# Mutating a minibinder against Aquibium ribonuclease VapC

The target is ribonuclease VapC from Aquibium: MELVADTSAFVAIYRNEEAAGPCAQALARATRIFIPASCRVEAALLRRPGNDFFEWFRRFTSIPAYGSADLTEGVIDAATTAARFYGKGSGHPARLNFGDCLVYAVAKQRDLPLLFVGDDFVHTDITPALSLET

The starting binder is: MAKLIAALIRAFSYDSSEERAEYMIEKFLDYVENNKDESPEEIKEALEILLRLIEFSKEVDEQ

Structure prediction before any mutation:
Amino acid sequence: MELVADTSAFVAIYRNEEAAGPCAQALARATRIFIPASCRVEAALLRRPGNDFFEWFRRFTSIPAYGSADLTEGVIDAATTAARFYGKGSGHPARLNFGDCLVYAVAKQRDLPLLFVGDDFVHTDITPALSLET
Amino acid sequence: MAKLIAALIRAFSYDSSEERAEYMIEKFLDYVENNKDESPEEIKEALEILLRLIEFSKEVDEQ
């Protein structure tokens, strides 16, 4: 199974949150994991003194199953459509922010489930990767 | 097994492949000892994941 992974899944694993196990299991069972290019920048922005998240993230995601998903013109077009339909100010309960629109678009363009933690994508038509683990 | 896999993946916080392998093996042994009711197939899956992550951990250092 292939999937797209949002930054929130890696944060959950790094911080050993309740979703860490389910996220880790989904990643270990996937044959290919695509990381939206925007998420690699986001991971760098989470770096703080006393936390090694970005170094861990770069080291772990350098293994062969992981690839970056580029922000192609097609992805950007899908993200702008998502922003209009699901974005803040649209009236839709999803209320996707800037990064969420890009992550959503990557998953939709590839027609793949999204691995995420939290409520950011629950009100969208994205297929959650964790709901497939039954 | 989900908690085991999360622990194995967090081992990539260690700078050396030797430290990562030592940590991963310790967690796997704890898992087997504490989960005596696991099916042979679940133990096999856990072992395959462990061996794959140890190999990848060595490859990470070669870059």
């Amino acid at each position: 199974m292939e999937l797209v992974a949002d930054t929130s899944a890696f944060v959950a694993i790094y911080r050993n949150e309740e979703a860490a196990g389910p996220c880790a299991q989904a990643l270990a069972r996937a044959t290919r994991i695509f990381i939206p290019a925007s998420c690699r920048v986001e991971a760098a922005l989470l770096r703080r003194p006393g936390n090694d998240f970005f170094e861990w993230f770069r080291r772990f995601t350098s293994i062969p199953a992981y690839g970056s998903a580029d922000l192609t013109e097609g992805v950007i077009d899908a993200a702008t459509t998502a922003a209009r339909f699901y974005g803040k100010g649209s009236g839709h309960p999803a209320r996707l922010n800037f990064g969420d629109c890009l992550v959503y678009a990557v998953a939709k363009q590839r027609d793949l489930p999204l691995l995420f933690v939290g409520d950011d994508f629950v009100h969208t038509d994205i297929t959650p990767a964790l709901s497939l683990e039954t | 097994m989900a908690k085991l896999i999360a622990a194995l993946i967090r081992a990539f916080s260690y700078d050396s492949s030797e430290e990562r392998a030592e940590y991963m093996i310790e967690k796997f042994l704890d898992y087997v000892e504490n989960n005596k009711d696991e099916s042979p197939e679940e133990i096999k899956e856990a072992l395959e994941i462990l061996l794959r992550l140890i190999e990848f951990s060595k490859e990470v250092d070669e870059q």

All structures and effects on binding described here are computational predictions, not measurements.

## Round 1

Leu8Met/Ser13Asn reduces predicted binding. Binder position 8 makes no steady contact with either side chain. Ser13 only grazes the target's Tyr14, Trp56 and Arg59, whereas Asn13 forms a backbone hydrogen bond with Arg59. The contacts do not explain the loss, and the starting design remains the template.

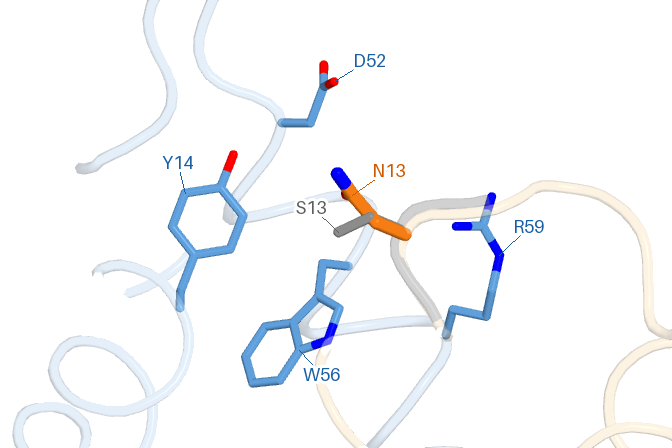
Ser13Asn near target Tyr14, Trp56 and Arg59, with the old side chain gray, the new one orange and target residues blue. Only one of the repeated predictions is pictured each time, with dashes for its possible hydrogen bonds; the description keeps to bonds found in a majority of the models.

## Round 2

Arg10Glu/Glu45Leu/Leu53Met/Val60Thr gives a large predicted loss, with no reliable placement of the binder. In the template, Arg10 packs against target Ile13 and Asn16, hydrogen-bonding to Asn16 and the Ile13 backbone, while Glu45 forms a salt bridge with target Arg29. Glutamate cannot donate those hydrogen bonds and leucine cannot pair with a charge, so either may matter.

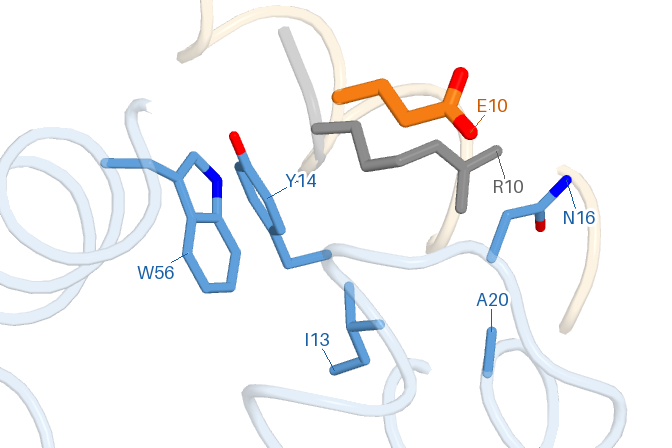
Arg10Glu, overlaid on the template's pose, near target Ile13, Tyr14 and Asn16.

## Round 3

With Ala2Asn/Arg10Gln/Phe56Leu/Gln63Leu, predicted binding falls sharply and the pose becomes uncertain. Glutamine can donate hydrogen bonds but lacks Arg10's reach and charge. The variant also enlarges Ala2, which sits against target Gly21 and Gln25, and removes the ring that covers target Ile63 and Pro64.

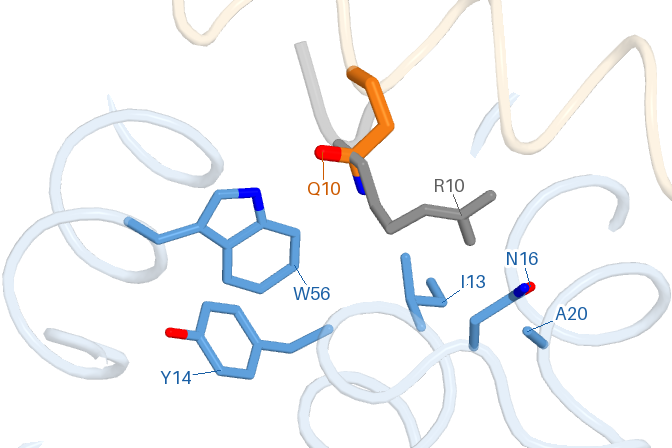
Arg10Gln beside target Ile13, Tyr14 and Asn16.

## Round 4

Ile5Ser/Phe12His/Glu45Lys/Glu59Arg brings a large predicted loss and no dependable pose. Two hydrophobic contacts in the binder's first helix turn polar: Ile5, on target Ala24, Gln25 and Ala28, and Phe12, on target Arg59, Phe60 and Ile63. Lys45 would also put a positive charge by target Arg29.

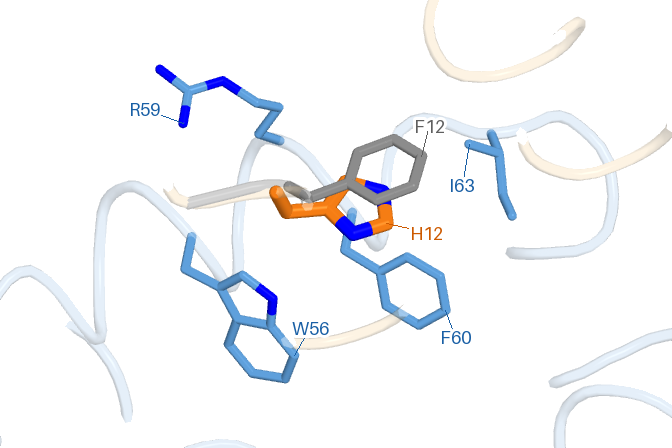
Phe12His, superposed on the template's pose, with target Arg59, Phe60 and Ile63.

## Round 5

Predicted binding is greatly reduced by Ala6Val/Ile9Met/Ser13Val/Arg52Leu, and the binder has no convincing position. Ile9 normally lies among target Ile13, Ala24, Trp56 and Phe60, a hydrophobic patch that flexible methionine may fit less well. Valine adds bulk where Ala6 meets target Ala20, and leucine cannot reproduce Arg52's hydrogen bond to the target's Ala28 backbone.

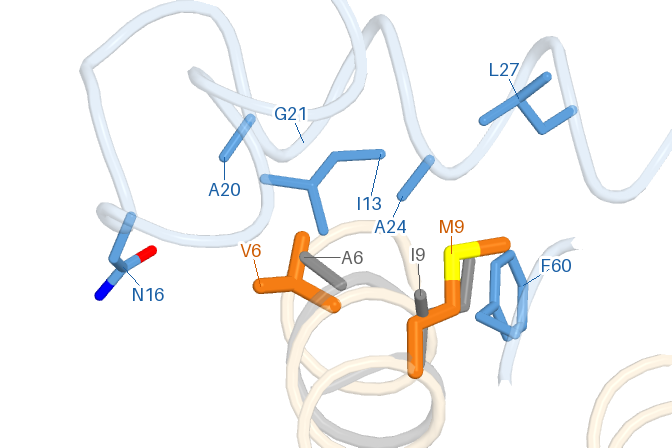
Ile9Met and Ala6Val among target Ile13, Ala20, Ala24 and Phe60.

## Round 6

Ile9Leu/Arg10Ala/Tyr14Glu/Arg52Tyr also produces a large predicted loss, leaving the complex ill-defined. Leucine keeps Ile9's volume but shifts its branch point. Both binder arginines that hydrogen-bond to the target backbone are replaced, which could explain the result even if leucine fits.

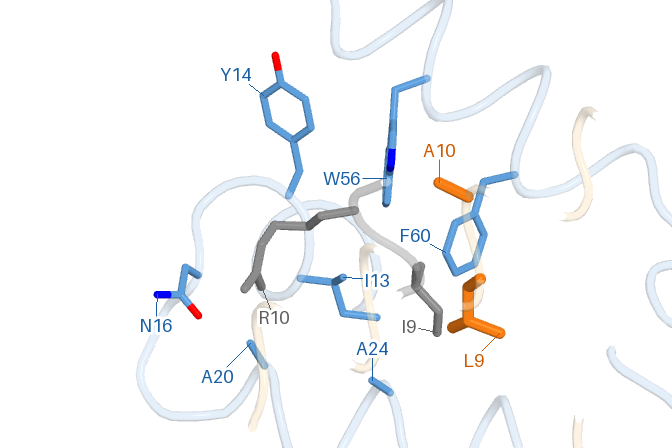
Ile9Leu and Arg10Ala near target Ile13, Asn16, Trp56 and Phe60.

## Round 7

For Ile5Arg/Arg10His/Ser13Met/Phe56Glu, the predicted loss is large and the pose unreliable. Charges replace the hydrophobic groups that rest on target Ala24 and Ala28, and on target Ile63 and Pro64, where they would probably be costly to bury. Histidine may also be too short for Arg10's hydrogen bonds.

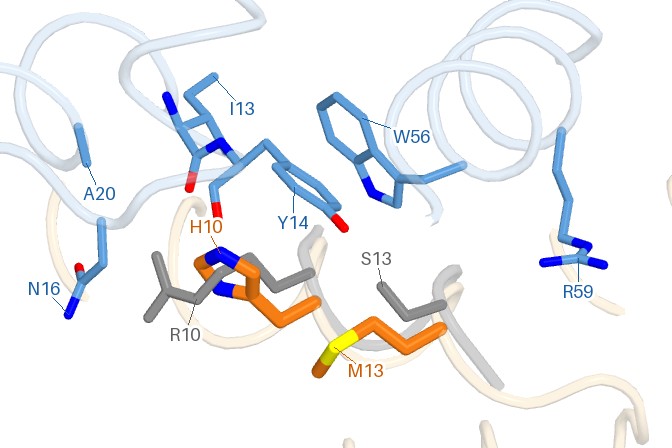
Arg10His and Ser13Met, placed on the template's pose, with target Ile13, Asn16, Trp56 and Arg59.

## Round 8

Phe12Ala/Glu45Arg/Ile49Leu/Val60Ile strongly reduces predicted binding, and no clear pose emerges. Alanine removes the ring spanning target Arg59, Phe60 and Ile63, while Arg45 would face target Arg29 with a like charge. These harsher changes could mask any effect of Leu49, by target Ala28, or Ile60, at the interface edge.

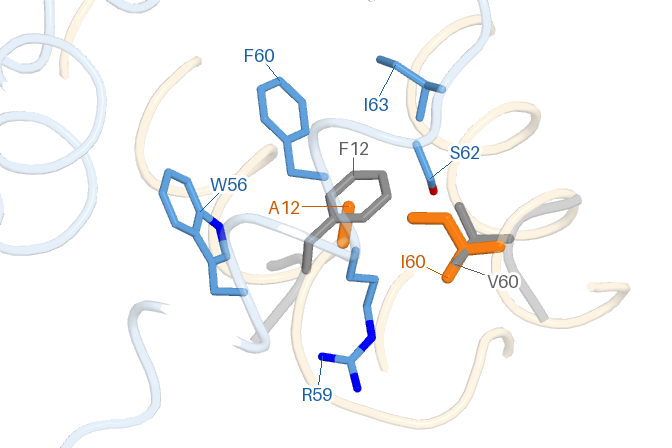
Phe12Ala and Val60Ile, laid over the template's pose, near target Arg59, Phe60, Ser62 and Ile63.

## Round 9

A large predicted loss follows Ile5Val/Ala6Lys/Arg20Met/Gln63Gly, again without a trustworthy pose. Methionine removes a positive charge close to target Arg59, which in principle should help. However, valine trims Ile5's packing surface, and lysine may be too long for Ala6's place against target Ala20.

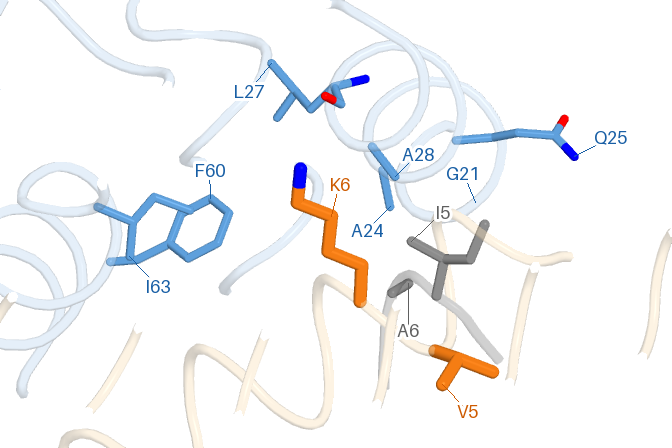
Ala6Lys and Ile5Val, overlaid on the template's pose, along target Gly21, Ala24, Gln25 and Ala28.

## Round 10

Met1Tyr/Glu45Asp cuts predicted binding severely and leaves the placement in doubt. Met1 only brushes target Gln25 and Arg29. Aspartate retains Glu45's charge but is one carbon shorter, so the salt bridge to Arg29 may depend on reach, although the new terminal ring could also be responsible.

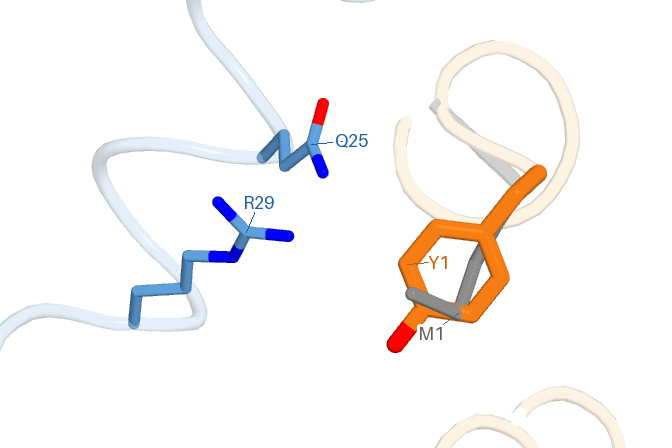
Met1Tyr next to target Gln25 and Arg29.

## Round 11

Leu47Arg/Phe56Tyr improves predicted binding and becomes the template. Tyr56 packs against target Ile63 and Pro64 as phenylalanine did, keeping a flat ring on the proline while adding a hydroxyl. Binder position 47 has no steady contact before or after. With the contacts unchanged, the source of the gain is unclear.

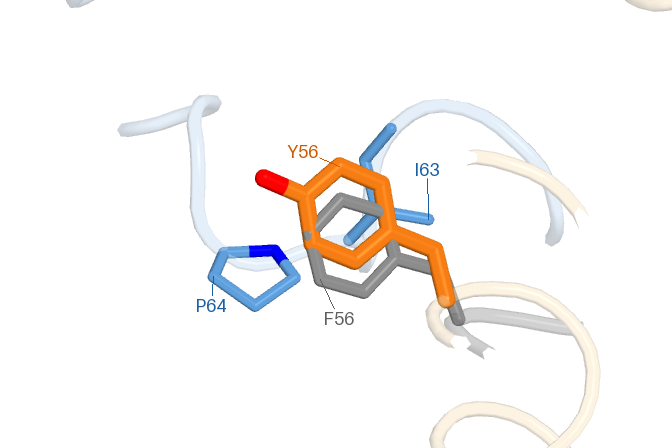
Phe56Tyr against target Ile63 and Pro64.

## Round 12

Phe12Leu/Glu45Ile/Ile49Val/Tyr56Lys causes a large predicted loss, with no credible pose. The binder gives up both rings around target Ile63, loses the charge that pairs with target Arg29, and offers less surface to target Ala28. The damage could well be cumulative.

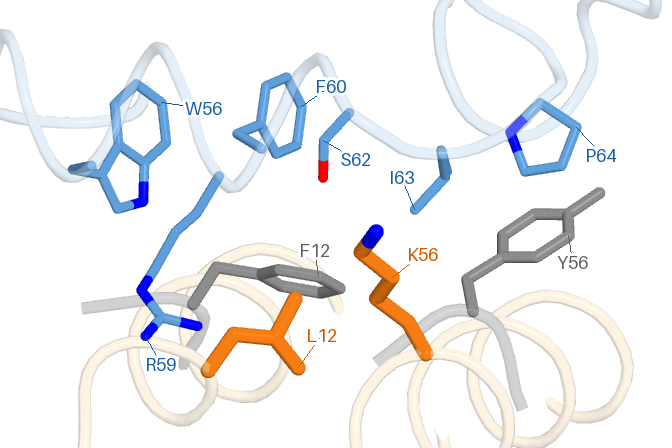
Tyr56Lys and Phe12Leu around target Arg59, Phe60, Ile63 and Pro64.

## Round 13

Predicted binding drops steeply with Ile5Tyr/Arg10Val/Ser13Ala/Asp15Glu, and the pose is unresolved. Tyrosine may crowd target Ala24 and Ala28. Valine cannot supply the hydrogen bonds of Arg10, which in this template also packs on target Tyr14. Glu15 keeps the charge of Asp15's salt bridge to target Arg59, but might alter its geometry.

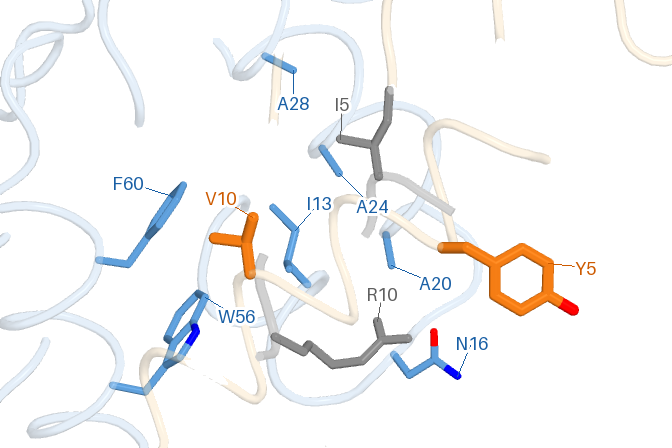
Arg10Val and Ile5Tyr, superposed on the template's pose, near target Ile13, Asn16, Ala24 and Ala28.

## Round 14

Ser13Gln/Glu42Thr/Leu53Tyr/Glu55Leu gives a predicted gain, and all four mutations are carried forward. Gln13 retains the backbone hydrogen bond with target Arg59 that Ser13 makes in the current template. Leu53 only skims target Phe60, whereas the larger Tyr53 packs on target Ala28. That added contact is a plausible contributor, though it is not isolated. Binder positions 42 and 55 make no steady contact.

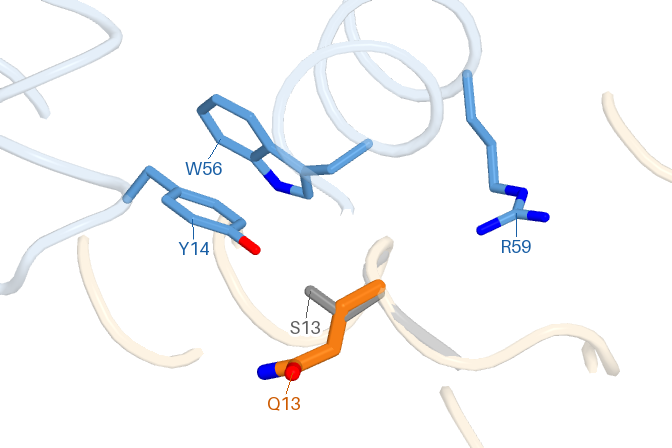
Ser13Gln beside target Tyr14, Trp56 and Arg59.

## Round 15

Predicted binding improves with Ser16Thr/Lys27Glu/Glu59Ile/Val60Ile, making this the template. Val60 packs only on target Arg59, while isoleucine, one carbon larger, also reaches Ser62 and Ile63. This wider coverage may help, in which case the companion mutations would account for the loss in round 8. Binder position 59 gives up a glancing contact with target Pro64, and positions 16 and 27 have no steady contact.

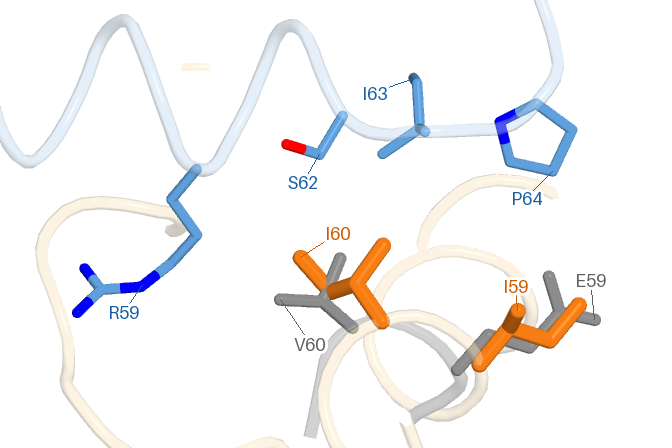
Val60Ile and Glu59Ile near target Arg59, Ser62, Ile63 and Pro64.

## Round 16

Ile5Met/Ala6Leu/Arg10Glu/Tyr56Gln results in a large predicted loss, so the template stands. Met5 and Gln56 keep their predecessors' partners, Leu6 touches target Ala24 as well as Ala20, and binder Ala2 trades packing on target Gln25 for a backbone hydrogen bond. Glu10, however, loses all of Arg10's steady contacts. That is the likeliest cause, though losing the ring at position 56 may add to it.

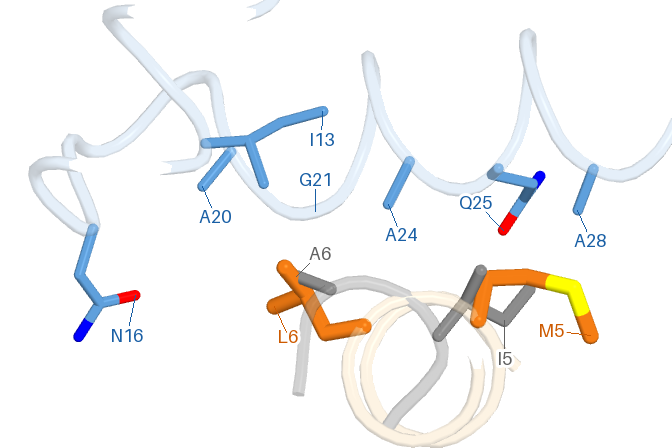
Ile5Met and Ala6Leu against target Ala20, Ala24, Gln25 and Ala28.

## What the target wants

The best design combines the mutations of rounds 11, 14 and 15. Its modelled interface is confident, and its predicted binding is greatly improved over the start.

Its sequence is: MAKLIAALIRAFQYDTSEERAEYMIEEFLDYVENNKDESPETIKEAREILLRYILYSKIIDEQ

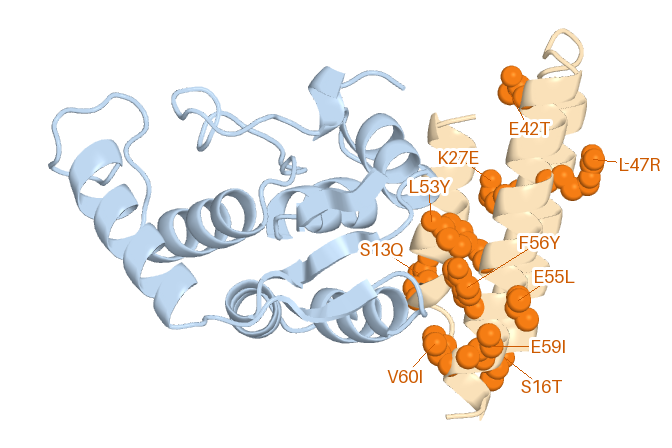
The final complex, with the target pale blue, the binder pale orange and side chains that differ from the start as orange spheres.

Because mutations always come in groups, preferences at single positions are inferences. In the binder's first helix, the predictions favor small residues at 2 and 6, isoleucine at 5 and 9, and phenylalanine at 12, covering the target surface from Ala20 and Ala24 to Trp56, Phe60 and Ile63. They favor Arg10 as a long hydrogen-bond donor to target Ile13 and Asn16, since every variant replacing it shows a large predicted loss.

In the third helix, they favor Ile49 and Arg52 by target Ala28, Tyr53 against Ala28 and Phe60, an aromatic ring at 56 over Ile63 and Pro64, and Ile60 against Arg59, Ser62 and Ile63. The target's Arg29 and Arg59 are met by binder Glu45 and Asp15.

The changes to avoid appear to be removing those rings, placing charges on the hydrophobic contacts, and shortening, neutralizing or reversing Glu45. The predicted gains come from designs that leave the central contacts intact while varying or extending the rim.